A leucine on a helix, flanked by the hydrophobic side chains of a neighbouring strand, lies at the centre of this site on UPF0102 protein SAMN04488071_0292, from Alphaproteobacteria. The binder is a nanobody (VHH). However believable they look, all the structures and binding effects here are computed, not measured.

Target sequence: MTGARQQAEARGRKAEAFAAWFLRLKGYSILEERYRSPYGEIDLVARKGKLIAFVEVKSRKTDRDARESVTFRQRSRIEKAALDWLARHKEMNASVRFDVIAIVPGGLPSHIKDAWRPEG

Starting nanobody: EVQLVESGGGVVQPGGSLRLSCAASGFTLGDYIMYWYRQAAGIERELIAYISSSGDTAYVDSVKGRFTISRDNSENTMYLQMNSLRAEDTGLYYCARFRFVYDERDNTYKVDYHWGQGTLVTVSS

Predicted complex (target, then binder):
Amino acid sequence: MTGARQQAEARGRKAEAFAAWFLRLKGYSILEERYRSPYGEIDLVARKGKLIAFVEVKSRKTDRDARESVTFRQRSRIEKAALDWLARHKEMNASVRFDVIAIVPGGLPSHIKDAWRPEG
Amino acid sequence: EVQLVESGGGVVQPGGSLRLSCAASGFTLGDYIMYWYRQAAGIERELIAYISSSGDTAYVDSVKGRFTISRDNSENTMYLQMNSLRAEDTGLYYCARFRFVYDERDNTYKVDYHWGQGTLVTVSS
Repeated sequence: MTGARQQAEARGRKAEAFAAWFLRLKGYSILEERYRSPYGEIDLVARKGKLIAFVEVKSRKTDRDARESVTFRQRSRIEKAALDWLARHKEMNASVRFDVIAIVPGGLPSHIKDAWRPEG
Repeated sequence: EVQLVESGGGVVQPGGSLRLSCAASGFTLGDYIMYWYRQAAGIERELIAYISSSGDTAYVDSVKGRFTISRDNSENTMYLQMNSLRAEDTGLYYCARFRFVYDERDNTYKVDYHWGQGTLVTVSS
């Protein structure tokens, strides 16, 4: 069992908890943590007013690395899971945004609002 | 005008098969993610399956292995092949087009959606 693998797993769990805490301080309610659907997983689902934000959390060495790490395939899975979540919770009329929260060592989280345009 | 018209519903015995069709007009069906939903009496509509613009498909567990979604772009039509039907599959079946559309008024996205009128499937002995 390698220490690097365990450190990466622990950092991922800590990053998601930290992101949720940070969002709460910014006035968001956390509706889901690690929402699973048949089509994909969403790290956090958060609400602020009428807005539903679907949030991917990235733990990287730099903020740039975190922003660039959300692949087209990952975005597609999140978008499908978001439509699933909206339908199941009767929120198909909500205002929606897709965000990234970047966690880098030694710094505060970076909240990248509107991080990508969902496929139309 | 975007329109979706479902057909192919009917009465079938348990274990039987039906093929539903969803004919689209006013848009190119293959350019969008297309969905099948169903609604049993007294229950909210539930997502069954989708087919993406690239042709990727996904199914909820209750229908996986029994139902197959497909499309024919030359006919602008999506299909749902339903095999090994069970009584709990009884309901009104809808096809739908959903997509996110940017709303400049608040710099967020909204879901733009169209539903068909539904086609009734009854599974009874």

Numbering runs sequentially along each chain, with no antibody scheme. At the start, the nanobody's CDR3 sets Phe100 against target Leu83, Val96, Phe98 and Pro118, and pairs the backbone of Tyr109 with that of target Val96. CDR1 and CDR2 together cover target Tyr39 and Lys80. Every mutation is in the nanobody, and each mutant is built from, and compared with, the best design so far.

F100L, in CDR3, improves predicted binding and is kept. The smaller leucine holds on to target Leu83 and Phe98, gives up Val96 and Pro118, and reaches Glu79. Elsewhere, nanobody Tyr50 gains a hydrogen bond to target Asp84, while framework Glu44 loses its salt bridge to target Lys90. The benefit may come from this wider adjustment as much as from leucine itself.

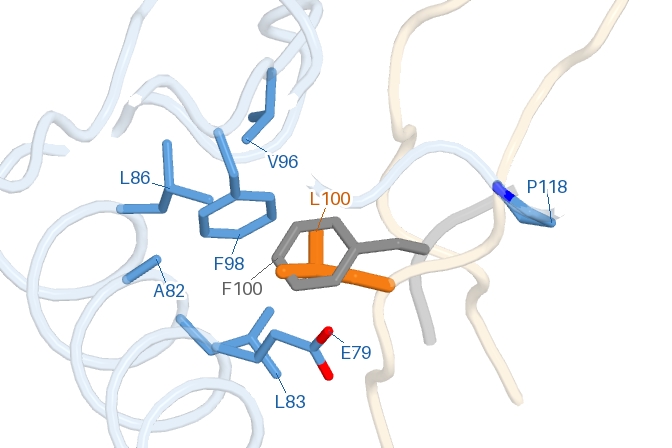
F100L, with the old side chain in gray, the new one in orange, and target residues including Leu83, Val96 and Phe98 in blue. These views use one predicted model apiece and draw its polar contacts as dashes; the text counts only contacts that most of the models share.

R99W with L100V makes a far poorer predicted binder. Before, nanobody Arg99 only grazes target Leu83, and Leu100 fills part of the hydrophobic patch. Afterwards, the model cannot place the nanobody reliably, so contacts cannot show which mutation is responsible.

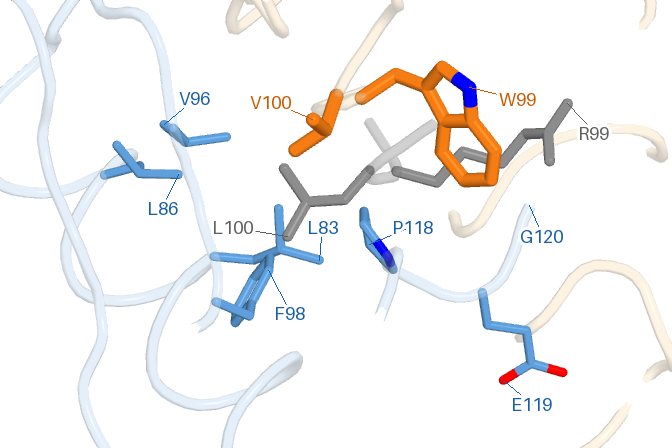
R99W and L100V near target Leu83, Phe98, Pro118 and Gly120.

The mutant combining D31E and F98P is more likely to bind, by the model, and both mutations are carried forward. In CDR1, Asp31 has no stable partner, whereas the longer glutamate forms a salt bridge with target Lys80 and meets target Tyr39 through packing and a backbone hydrogen bond. In CDR3, proline replaces a ring that rests on target Met92 and makes only light contact itself, while nanobody Tyr35 now meets that methionine. Either mutation, or both, could account for the gain.

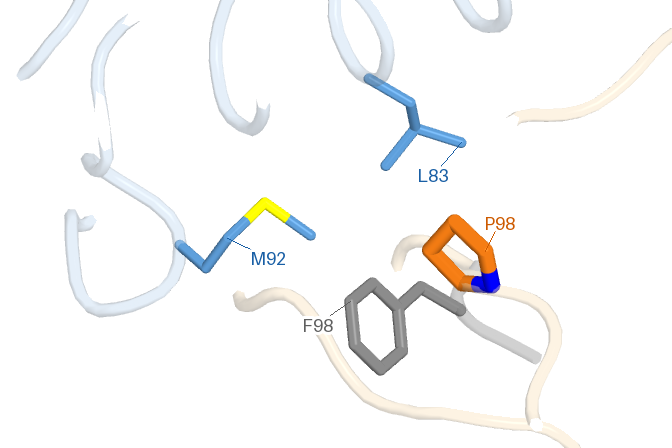
F98P beside target Leu83 and Met92.

S54I together with L100V is predicted to weaken binding greatly. In CDR2, isoleucine leans on target Pro38 but cannot make serine's hydrogen bond to target Arg88. Valine keeps target Leu83 and picks up Pro118, but loses Glu79 and Phe98. Both mutants with Val100 fare very badly, which suggests that a short, branched side chain suits this patch poorly, although neither tests it alone.

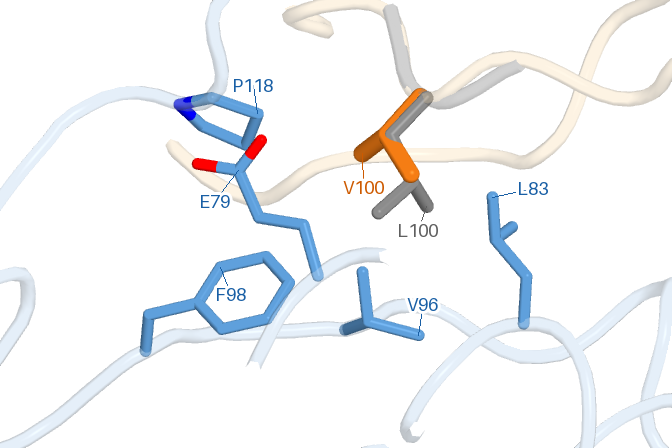
L100V among target Glu79, Leu83, Val96, Phe98 and Pro118.

R99Y leaves predicted binding about the same and is not kept. Tyrosine, like arginine, merely brushes target Leu83. Nanobody Glu31 loses its salt bridge, while Ile33 and Ser53 gain backbone hydrogen bonds to target Tyr39, so the indirect effects may cancel.

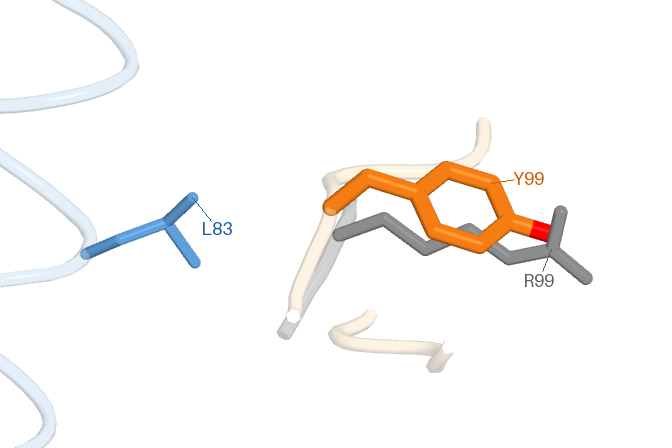
R99Y next to target Leu83.

With S54G and V111L, predicted binding is essentially unchanged, and neither is retained. Glycine gives up the hydrogen bond to target Arg88, and leucine in CDR3 lies against target Met92 just as valine does. That hydrogen bond seems dispensable, unless new contacts elsewhere, such as nanobody Asp106 with target Ser95, make up for it.

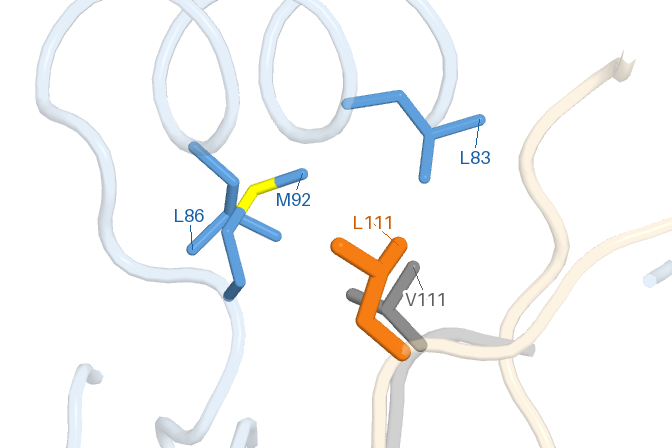
V111L with target Leu83, Leu86 and Met92.

N107R, in CDR3, is neither a better nor a poorer predicted binder, so asparagine stays. Arginine could in principle pair with the nearby target Asp114, but both side chains hardly reach it. A salt bridge does appear between nanobody Glu104 and target Arg117, while nanobody Tyr109 loses a hydrogen bond to the backbone of target Trp116.

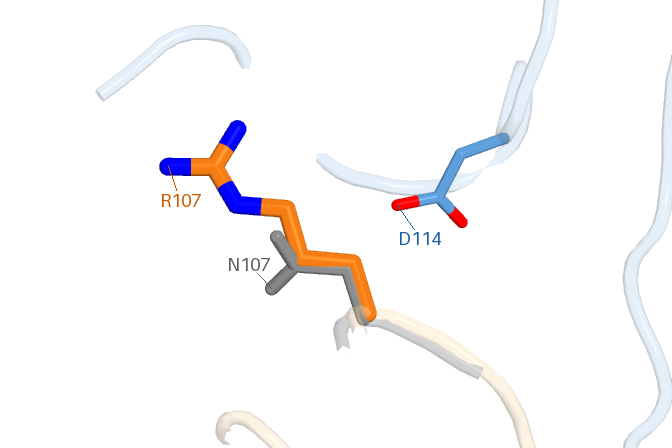
N107R near target Asp114.

Y102F is about as likely to bind, by the model, and is set aside. This CDR3 tyrosine hydrogen-bonds to target Asp114 and lies against both Asp114 and Arg117. Without the hydroxyl, the ring only skims target Arg117. New hydrogen bonds from CDR2 to target Asp84 and Arg88 may compensate.

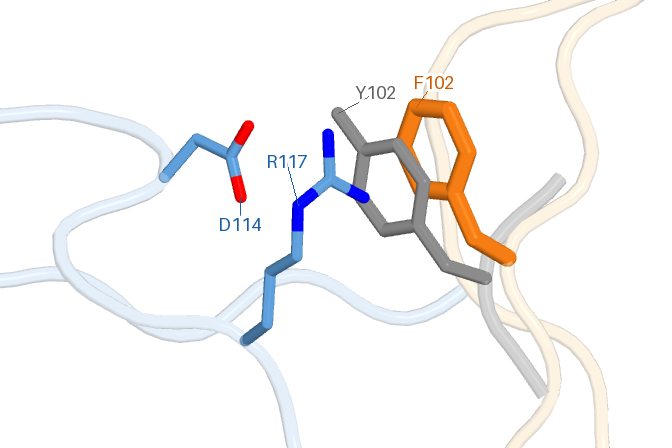
Y102F beside target Asp114 and Arg117.

P98Y sharply reduces predicted binding. The tyrosine makes firmer contact than proline, pressing on target Ala87 and Met92, but the nanobody shifts its position. In CDR1, Glu31 loses its packing on target Tyr39 and its salt bridge, and Tyr32 leaves target Lys80. Accommodating the large ring probably costs CDR1 its hold.

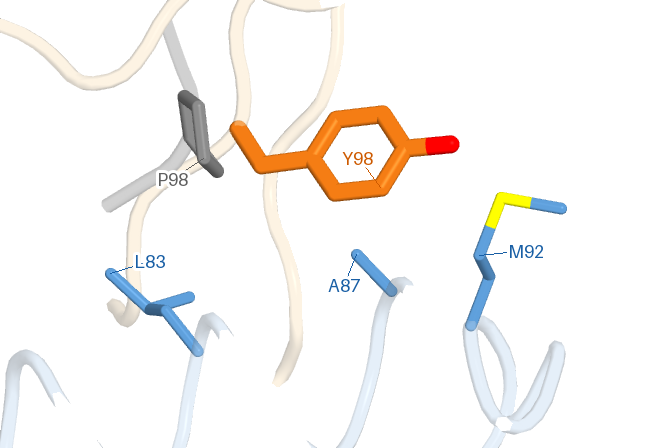
P98Y with target Leu83, Ala87 and Met92.

P98E is predicted to weaken binding, though less severely, and proline stays. Glutamate lies against target Leu83 and Met92, nonpolar residues that are unlikely to welcome a charge. Nanobody Tyr35 also loses target Met92, and nanobody Lys110 loses its hydrogen bond to target Ser95.

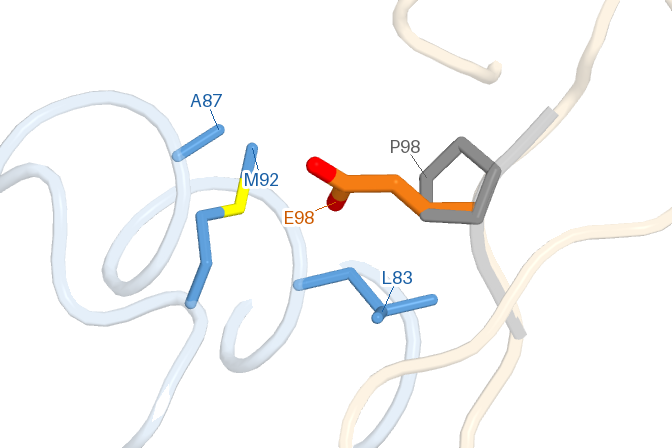
P98E with target Leu83, Ala87 and Met92.

S54Q makes no real difference to predicted binding and is not adopted. Glutamine preserves serine's hydrogen bond to target Arg88 and adds contact with target Pro38. Since isoleucine also reaches that proline, touching it appears to be worth little.

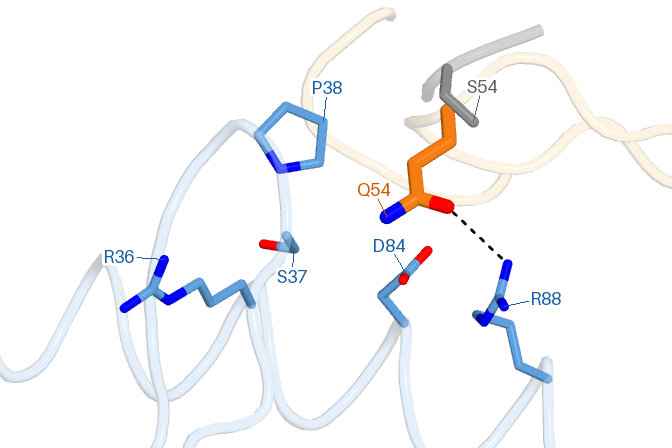
S54Q near target Pro38, Asp84 and Arg88.

Pairing E31D with L100F leaves predicted binding level, so the best design so far stands. Aspartate keeps the salt bridge to target Lys80 but lacks the backbone hydrogen bond to target Tyr39. Phenylalanine retains leucine's partners and adds target Ala82, Leu86, Val96 and Pro118. From this mutant alone, the mutations could be either neutral or offsetting.

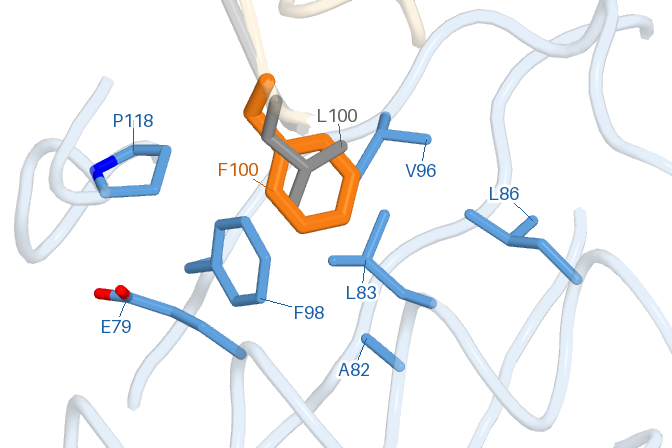
L100F among target Ala82, Leu83, Leu86, Val96, Phe98 and Pro118.

Y102Q with V111A gives a poorer predicted binder. Glutamine loses the tyrosine's hold on target Asp114 and scarcely meets target Arg117. Alanine still touches target Met92, but offers less nonpolar surface, and nanobody Tyr35 and Thr108 lose contacts too. Phenylalanine is tolerated at 102, so the missing hydroxyl is an unlikely cause. The lost ring, the smaller residue at 111, or both may matter.

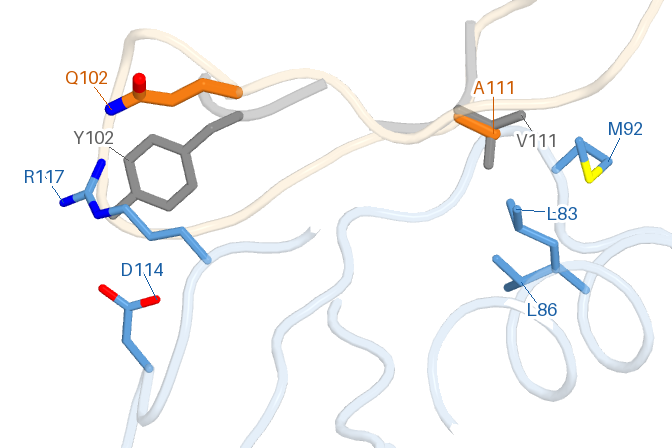
Y102Q and V111A with target Met92, Asp114 and Arg117.

Predicted binding is about the same after R99M, and arginine remains. Methionine has the same glancing contact with target Leu83. As with tyrosine, losing the positive charge here seems to cost nothing.

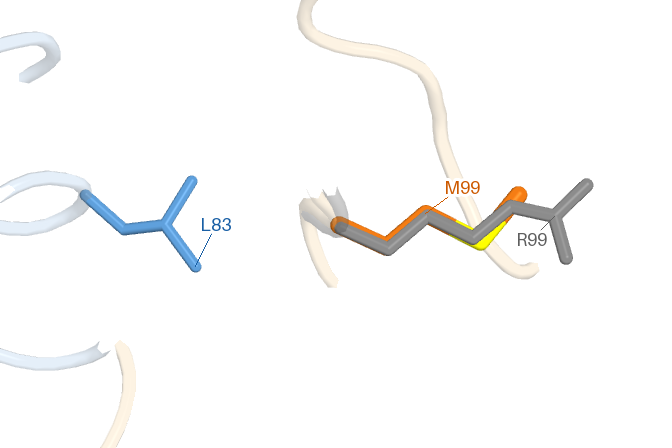
R99M next to target Leu83.

L100F on its own is predicted to strengthen binding and is kept. Where leucine meets target Glu79, Leu83 and Phe98, the ring also covers target Ala82, Leu86, Val96 and Pro118, probably filling the hydrophobic surface between helix and strand more completely. This undoes F100L, which is favored in the starting design. The ring reaches fewer helix residues there, so D31E and F98P may have changed how it sits. The same mutation brings no gain alongside E31D, which points to glutamate as the better residue at 31.

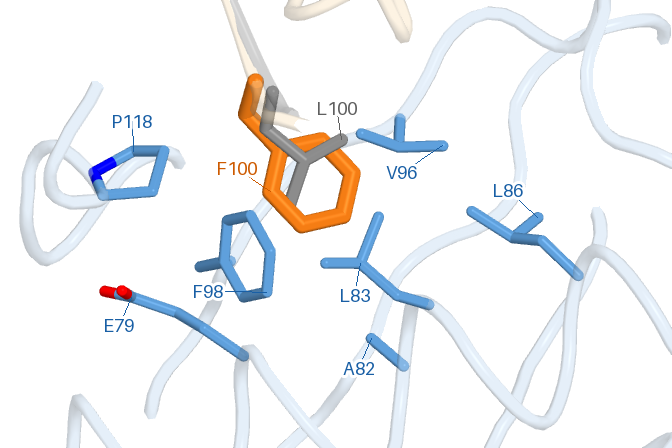
L100F among target Glu79, Ala82, Leu83, Leu86, Val96, Phe98 and Pro118.

This mutant is the best overall. It differs from the start only by D31E and F98P, yet it is a far better predicted binder, with a confidently modelled interface.

Final nanobody: EVQLVESGGGVVQPGGSLRLSCAASGFTLGEYIMYWYRQAAGIERELIAYISSSGDTAYVDSVKGRFTISRDNSENTMYLQMNSLRAEDTGLYYCARPRFVYDERDNTYKVDYHWGQGTLVTVSS

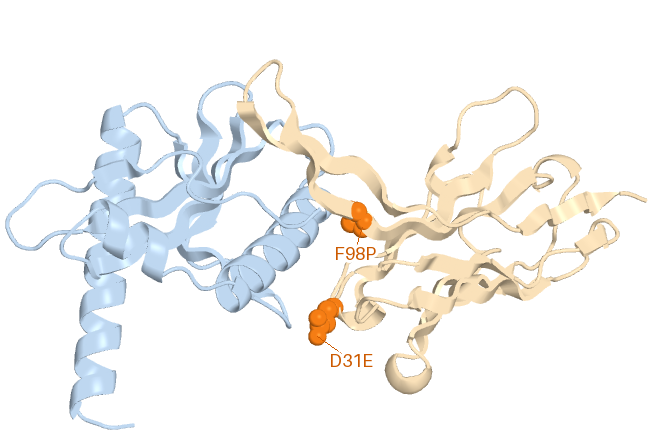
The final complex, with the target in pale blue, the nanobody in pale orange, and the side chains changed by D31E and F98P as orange spheres.

Against this target, the predictions favor a large hydrophobic side chain at nanobody position 100, facing target Leu83, Leu86, Val96 and Phe98. Phenylalanine does best once Glu31 and Pro98 are present, so a preference found in one background is worth retesting in another. They also favor glutamate at 31, reaching target Tyr39 and Lys80, and compact, uncharged proline at 98. Around these, nanobody Tyr109 pairs with the backbone of target Val96, and nanobody Tyr35 and Val111 cover target Met92.

An aromatic residue at 102 and valine or leucine at 111 preserve predicted binding. Nanobody positions 54, 99 and 107 accept some changes but show no gain. The changes to avoid, by the model, are tyrosine or glutamate at 98, shrinking 102 and 111 together, and probably valine at 100, although its partners Trp99 and Ile54 may share the blame.